Side-chain swaps in a minibinder for a universal stress protein

The target is a universal stress protein from Cyanophyceae: MSFHQILVAIDQSNLCEAVFSQALNLAELNQAKLMLLHCINSEILGESTITMPLDMGLYPPMVNTAYENQNNIMQQRLEESKAMLRRYCETASSRGITTEFDYKIGDPGQYLCQVARNWGADLIVLGRRGHKGLTEVFLGSVSNYVLHNAHCSVLVIQ

The starting binder is a 70-residue miniprotein: DNKGVEYYRVTLVIDPGGRATVRFAYYKDGELKQERFLMFQVPPSMTVDDIQAIIDEALRAFVADVKDDQ

Computed backbone of the complex, before any changes:
């Protein structure tokens, strides 16, 4: 069995370099195309709902500042994501691999499966866990969702 | 919004080293909503038809994702 279209889940975890490197090696061995997908979690706005004391004078200015800060953080994350994806894509193309990159704001598992279907992926490559400090489970929620819902083969990198 | 104006923009740049970079962009109501990038090497033997075929294939997948996201 050979793989011709390999979709790679890219995040900012410490596993991302290994995930990309393995996928690129597979693409070279198989003369496959690569697609790099990064999903910006909507919870990037911090789940940190600004919970304010009911003290005088803190309500309107702090709420407006928190909203503006969330928007600026989102724009900065978008630029960082594009720069990261472009660097990986340039690396792959320099080695003769046709590569695409895309980014989404939302649920990584659902978008990985959707993009894989519409792009025609025959392999999805992702890390075992995305956020090391948030959970201590065997599989992260993204890898678990993709393993149960993908239409194609899945390679989980540890 | 009632406008509903939608369009795609496809931009191709080939650098002196022969790397093609293609940007697919989807706009709605004058705002960029989604974009995707494609990169590949263009050797001297590659024809315009070859380039067009690579771009067309990638564009179809991008359009499918745009429609699913709506």

Every structure and binding outcome here comes from prediction, and none has been measured.

Step 1. Do Arg19→Thr and Ala61→Leu together strengthen or weaken the complex?

Result: They are predicted to weaken it, so the starting design remains the parent, the best design so far. The binder's Arg19, on strand 2, lies against target Glu90 and hydrogen-bonds to target Ser93 and Ser94. Its Ala61, on the helix, meets target Trp119. The variant has no reliable placement, and either the shorter threonine or the bulkier leucine could be responsible.

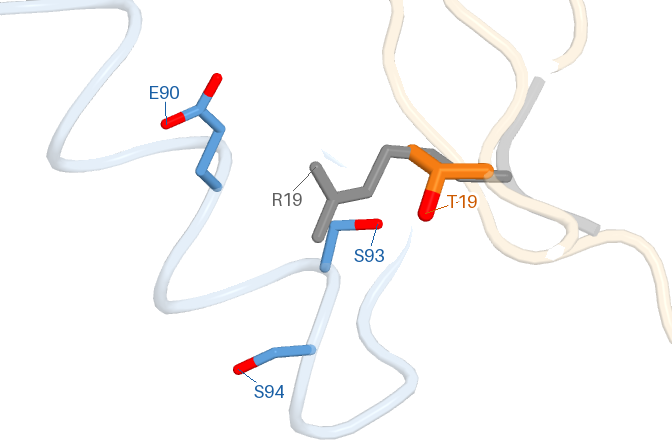
Arg19→Thr beside target Glu90, Ser93 and Ser94, with the old side chain gray, the new one orange and target residues blue. Throughout, dashed lines are the polar contacts of just the one model drawn; the discussion ignores those that don't recur across predictions.

Step 2. Is the Arg36→Tyr variant worse at binding than the parent?

Result: Yes, it is predicted to be far worse. Arg36, on binder strand 3, rests against target Met35 and Asp102 and forms a salt bridge with the aspartate, although target Lys104 puts a like charge nearby. With tyrosine, the binding position becomes uncertain. A neutral ring cannot replace the salt bridge, which probably matters here.

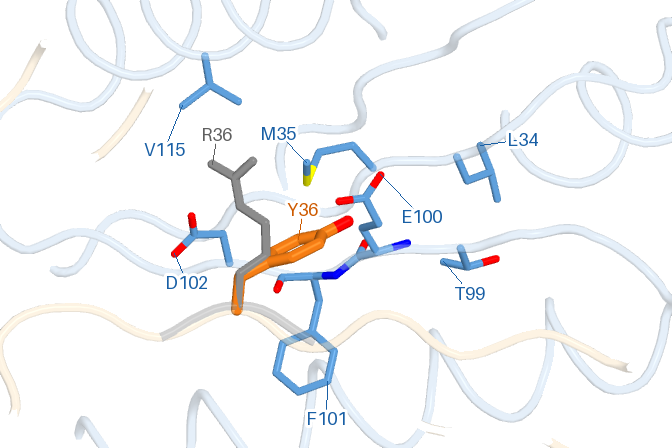
Arg36→Tyr laid onto the parent's pose, near target Met35, Glu100 and Asp102.

Step 3. With Arg36→Glu and Asp68→Glu, does the binder hold on any differently?

Result: Yes, it is predicted to lose hold. On the binder's helix, Asp68 touches target Gln114 and hydrogen-bonds to target Asn118. The variant has no dependable pose. Glutamate at 36 would face the like-charged target Asp102, a plausible cause, but the longer acid at 68 may also contribute.

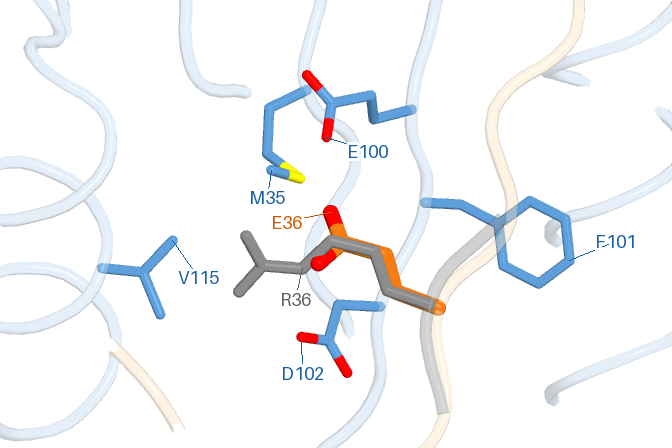
Arg36→Glu laid onto the parent's pose, near target Met35, Glu100 and Asp102.

Step 4. Do Arg36→Gln and Glu57→Gln strengthen or weaken the complex?

Result: They weaken the modelled complex. The swaps neutralize the binder's side of the salt bridges from Arg36 to target Asp102 and from Glu57, on the helix, to target Lys33. The binder adopts a different pose, where neither glutamine keeps a steady contact. The charges may help fix its position, though their roles cannot be separated here.

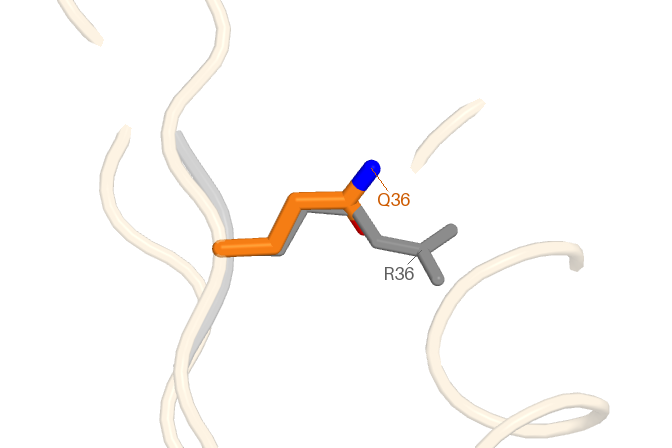
Arg36→Gln, with the parent laid onto the new pose and no target residue close enough to draw.

Step 5. Does the Met39→Ala variant bind worse than the parent?

Result: Yes, far worse in the prediction. Met39, on binder strand 3, lies against target Cys89 and Glu90, and its backbone hydrogen-bonds to that of target Thr99. The alanine variant cannot be placed with confidence. Alanine can still make backbone bonds, so the lost side-chain packing is the likelier cause.

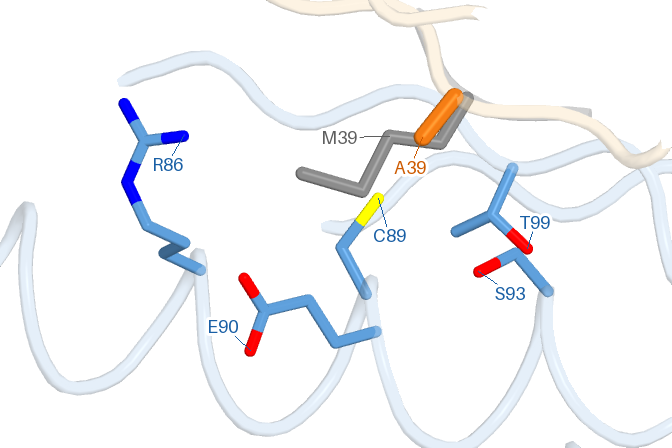
Met39→Ala laid onto the parent's pose, near target Cys89, Glu90 and Thr99.

Step 6. Do Phe37→His and Phe40→Asn change the binder's hold?

Result: Yes, its predicted hold is much weaker. On binder strand 3, Phe37 meets target Phe101 through both side-chain packing and a backbone hydrogen bond, while Phe40 covers target Thr98. No trustworthy pose emerges for the variant. Both replacements are more polar, which probably costs hydrophobic packing at one or both sites.

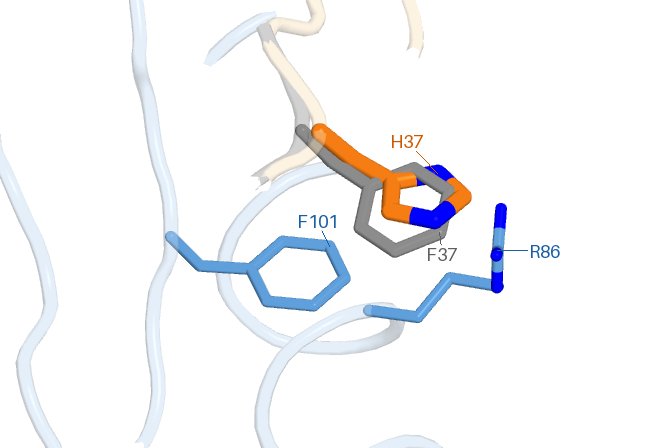
Phe37→His laid onto the parent's pose, near target Arg86 and Phe101.

Step 7. Does Arg23→Gln strengthen or weaken the complex?

Result: It is predicted to strengthen it, and the variant becomes the parent. Position 23 sits on binder strand 2, and neither arginine nor glutamine there touches the target steadily. The contacts do not explain the gain.

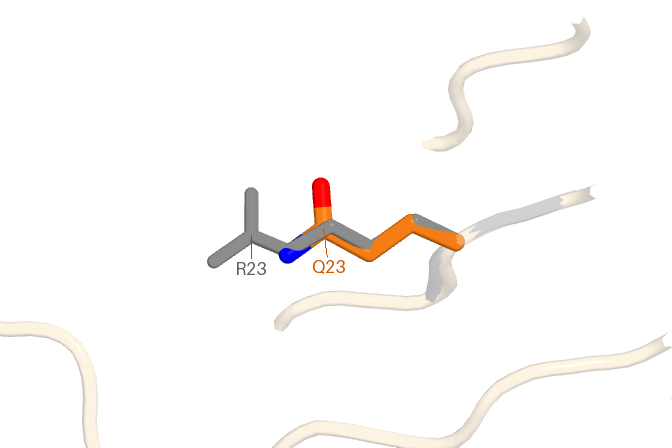
Arg23→Gln, with no target residue close enough to draw.

Step 8. Is the Arg19→Gln variant a worse binder than the parent?

Result: No, it is predicted to be about equivalent, and the parent stays. Glutamine keeps the hydrogen bond to target Ser93 but gives up arginine's contacts with target Glu90 and Ser94. Those contacts, and the positive charge, appear dispensable.

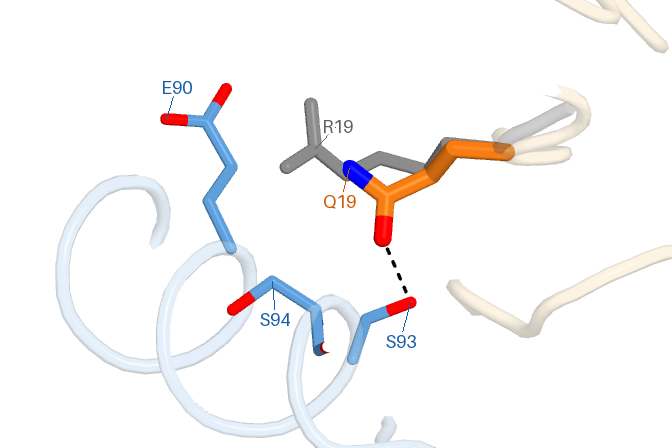
Arg19→Gln beside target Glu90, Ser93 and Ser94.

Step 9. With Phe37→Met, does the binder hold on any differently?

Result: Yes, it is expected to lose much of its hold. Methionine keeps both the backbone bond and the packing with target Phe101, and binder Arg36 is no longer close to the like-charged target Lys104. These contacts do not account for the drop. Perhaps a flat, rigid ring fits against target Phe101 in a way that a flexible chain cannot.

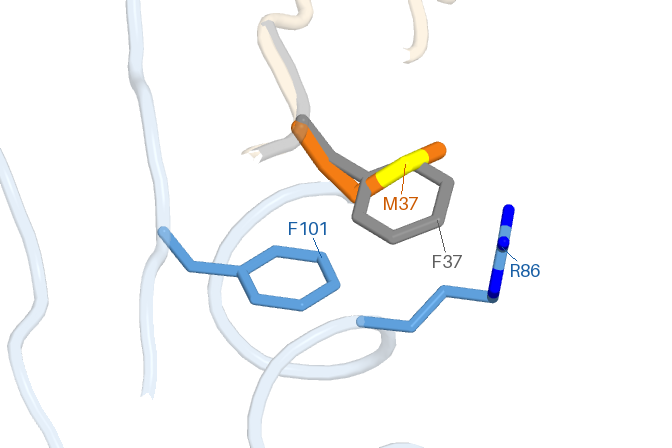
Phe37→Met beside target Arg86 and Phe101.

Step 10. Does Arg19→Met strengthen or weaken the complex?

Result: It does neither in the model, and the parent is unchanged. Methionine simply leans on target Ser93, without arginine's hydrogen bonds or its contact with target Glu90. Together with the glutamine variant, this suggests that position 19 accepts long side chains, polar or not.

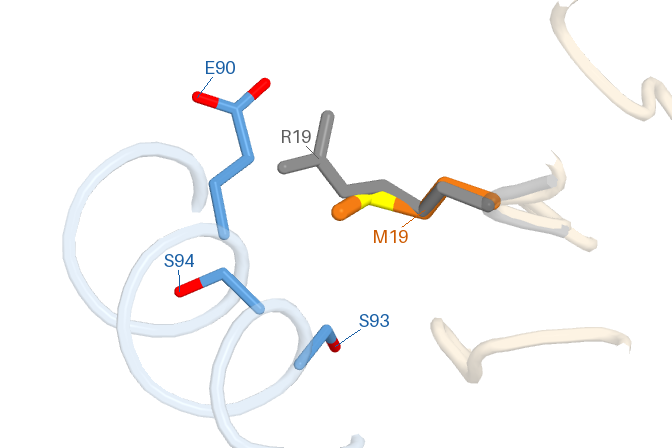
Arg19→Met beside target Glu90, Ser93 and Ser94.

Step 11. Is the Gln41→Met variant worse at binding than the parent?

Result: No, it is predicted to be better, and it becomes the parent. Gln41, on binder strand 3, only grazes target Ser93 and Ser94, whereas methionine settles against Ser93. A nonpolar side chain may cover this patch of target helix better than an amide that finds no hydrogen bond there.

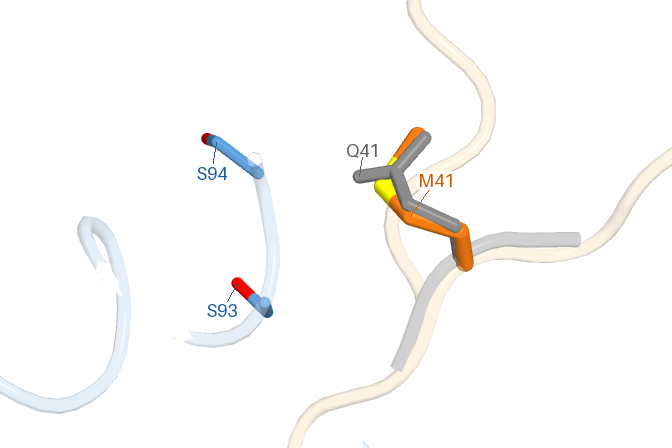
Gln41→Met beside target Ser93 and Ser94.

Step 12. Do Glu57→Asp and Asp69→Asn change the binder's hold?

Result: Yes, it is predicted to hold on better, and both swaps pass into the new parent. The shorter Asp57 keeps the salt bridge to target Lys33. Asn69, also on the helix, keeps the hydrogen bond to target Gln114 but gives up the salt bridge to target Lys104, which binder Asp65 takes over. Meanwhile, binder Gln34 loses its hydrogen bond to that lysine, binder Ala64 leaves target Asn118, and binder Asp65 leaves target Val115. Pairing Asp65 with the lysine may ease its repulsion from nearby target Asp102, but neither swap can be credited alone.

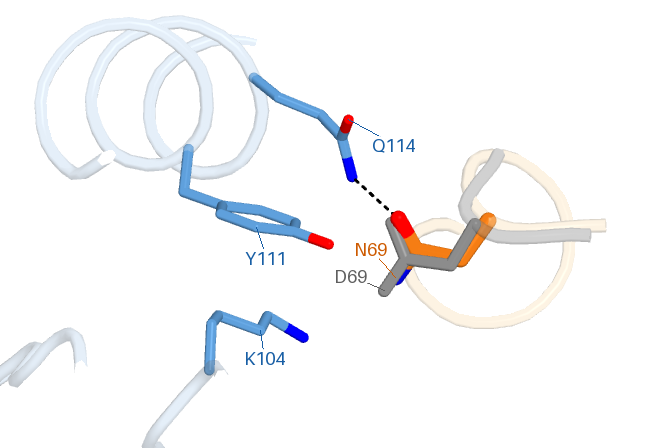
Asp69→Asn beside target Lys104, Tyr111 and Gln114.

Step 13. Does Met39→Phe strengthen or weaken the complex?

Result: It weakens the predicted complex. In this parent, Met39 touches target Arg86, Cys89 and Glu90. Phenylalanine keeps Arg86, Cys89 and the backbone bond to target Thr99, but trades Glu90 for target Phe101. Since alanine also fares badly, the site seems to suit methionine's combination of reach and flexibility.

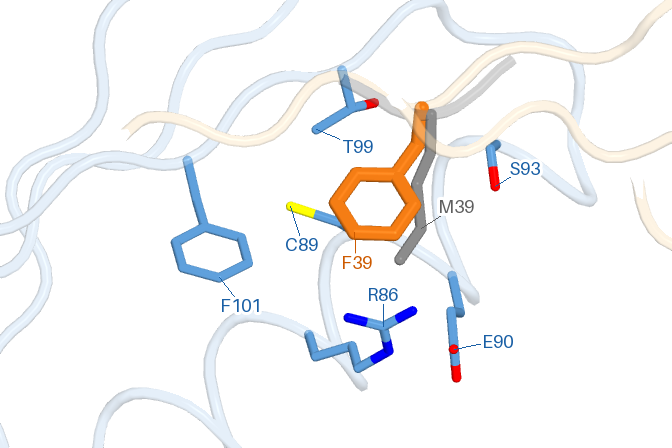
Met39→Phe beside target Arg86, Cys89, Glu90, Thr99 and Phe101.

Step 14. Is the variant with Phe37→Val and Asp57→Phe worse at binding than the parent?

Result: Yes, it is computed to be far worse. The swaps remove the ring that meets target Phe101 and the acid that pairs with target Lys33, and the binder's placement becomes unreliable. Either loss could be enough.

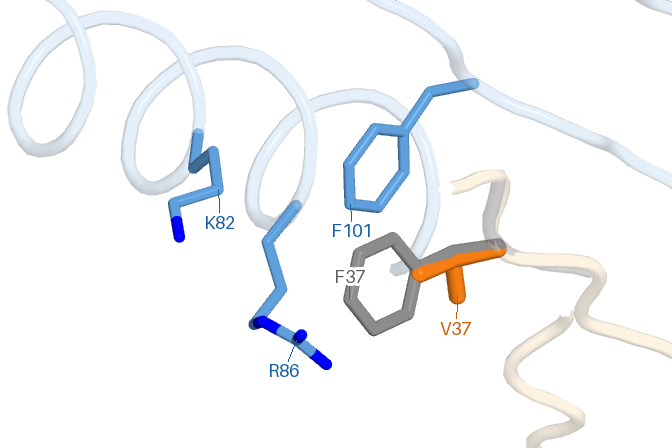
Phe37→Val beside target Lys82, Arg86 and Phe101.

Step 15. With Arg19→Met and Ala61→Pro, does the binder hold on any differently?

Result: Yes, its predicted hold falls sharply. Met19 rests on target Ser93 and Ser94, without arginine's hydrogen bonds, and Pro61 still touches target Trp119. Elsewhere, binder Asp57 loses its salt bridge to target Lys33 and binder Met39 leaves target Arg86. New contacts, including binder Gln34 with target Tyr111 and binder Ala64 with target Asn118, do not compensate. Arg19→Met was neutral in an earlier parent, so suspicion falls on proline, which lacks the backbone NH a helix needs and may distort it.

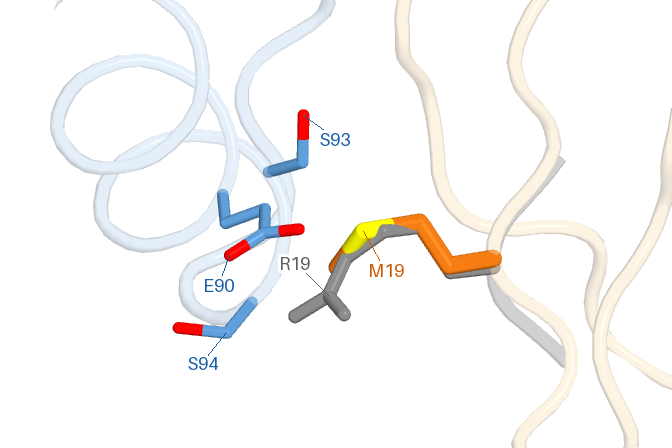
Arg19→Met beside target Glu90, Ser93 and Ser94.

Step 16. Does Asp57→His strengthen or weaken the complex?

Result: It is predicted to weaken it greatly. Aspartate forms a salt bridge with target Lys33, while histidine only brushes that lysine and target Gln5. With no other swap present, this points to a need for negative charge at 57.

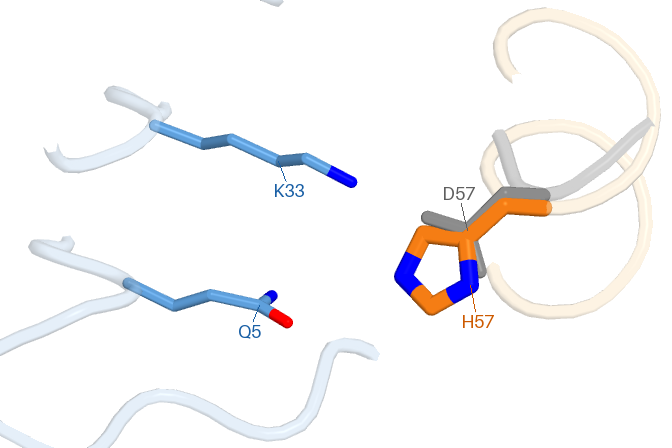
Asp57→His beside target Gln5 and Lys33.

Step 17. Is the variant with Phe37→Met and Ile54→Lys worse at binding than the parent?

Result: Yes, far worse by prediction. Phe37 lies against target Phe101, while Ile54, on the binder's helix, makes only glancing contact with target Thr98. The variant has no well-defined pose. Phe37→Met alone caused a large drop in an earlier parent and could explain this one, leaving the lysine's effect unknown.

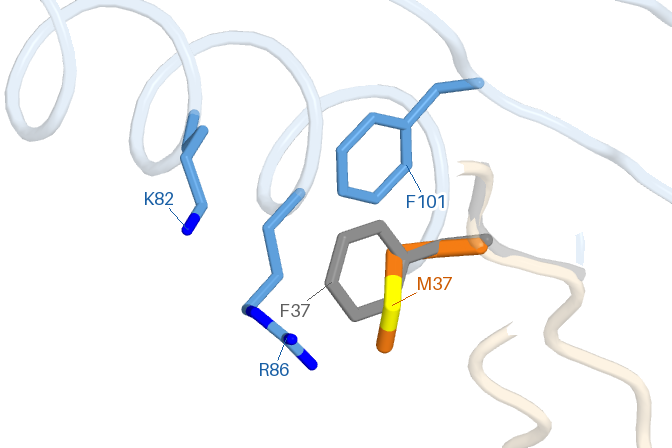
Phe37→Met laid onto the parent's pose, near target Lys82, Arg86 and Phe101.

The best design overall comes from step 12 and carries Arg23→Gln, Gln41→Met, Glu57→Asp and Asp69→Asn. It is predicted to bind far better than the starting design, with a confidently modelled interface.

Its sequence is: DNKGVEYYRVTLVIDPGGRATVQFAYYKDGELKQERFLMFMVPPSMTVDDIQAIIDDALRAFVADVKDNQ

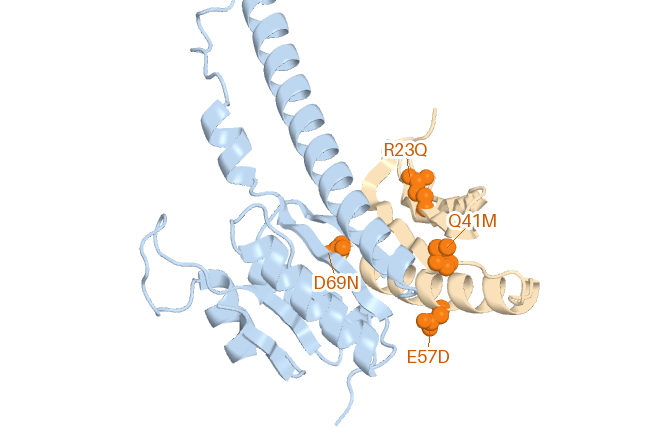
The whole final complex, with the target pale blue, the binder pale orange and the side chains that differ from the start as orange spheres.

The predictions favor a binder whose strand 3 pairs with the target's strand at Thr99 and Phe101. Along it, they favor arginine at 36 for target Asp102, phenylalanine at 37 for target Phe101, methionine at 39 for the target helix around Cys89, and methionine at 41 for target Ser93. On strand 2, binder position 19 tolerates arginine, glutamine or methionine, and glutamine is preferred to arginine at 23 for reasons the contacts leave open.

On the binder's helix, the models favor an acid at 57 for target Lys33. The best design also keeps Ala61 against target Trp119 and uses Asp65, Asp68 and Asn69 to meet target Lys104, Gln114 and Asn118, though none of these is tested alone. The predictions argue against giving up the charge at binder positions 36 or 57, replacing the phenylalanine at 37, putting a tiny or aromatic side chain at 39 and, less certainly, placing proline at 61.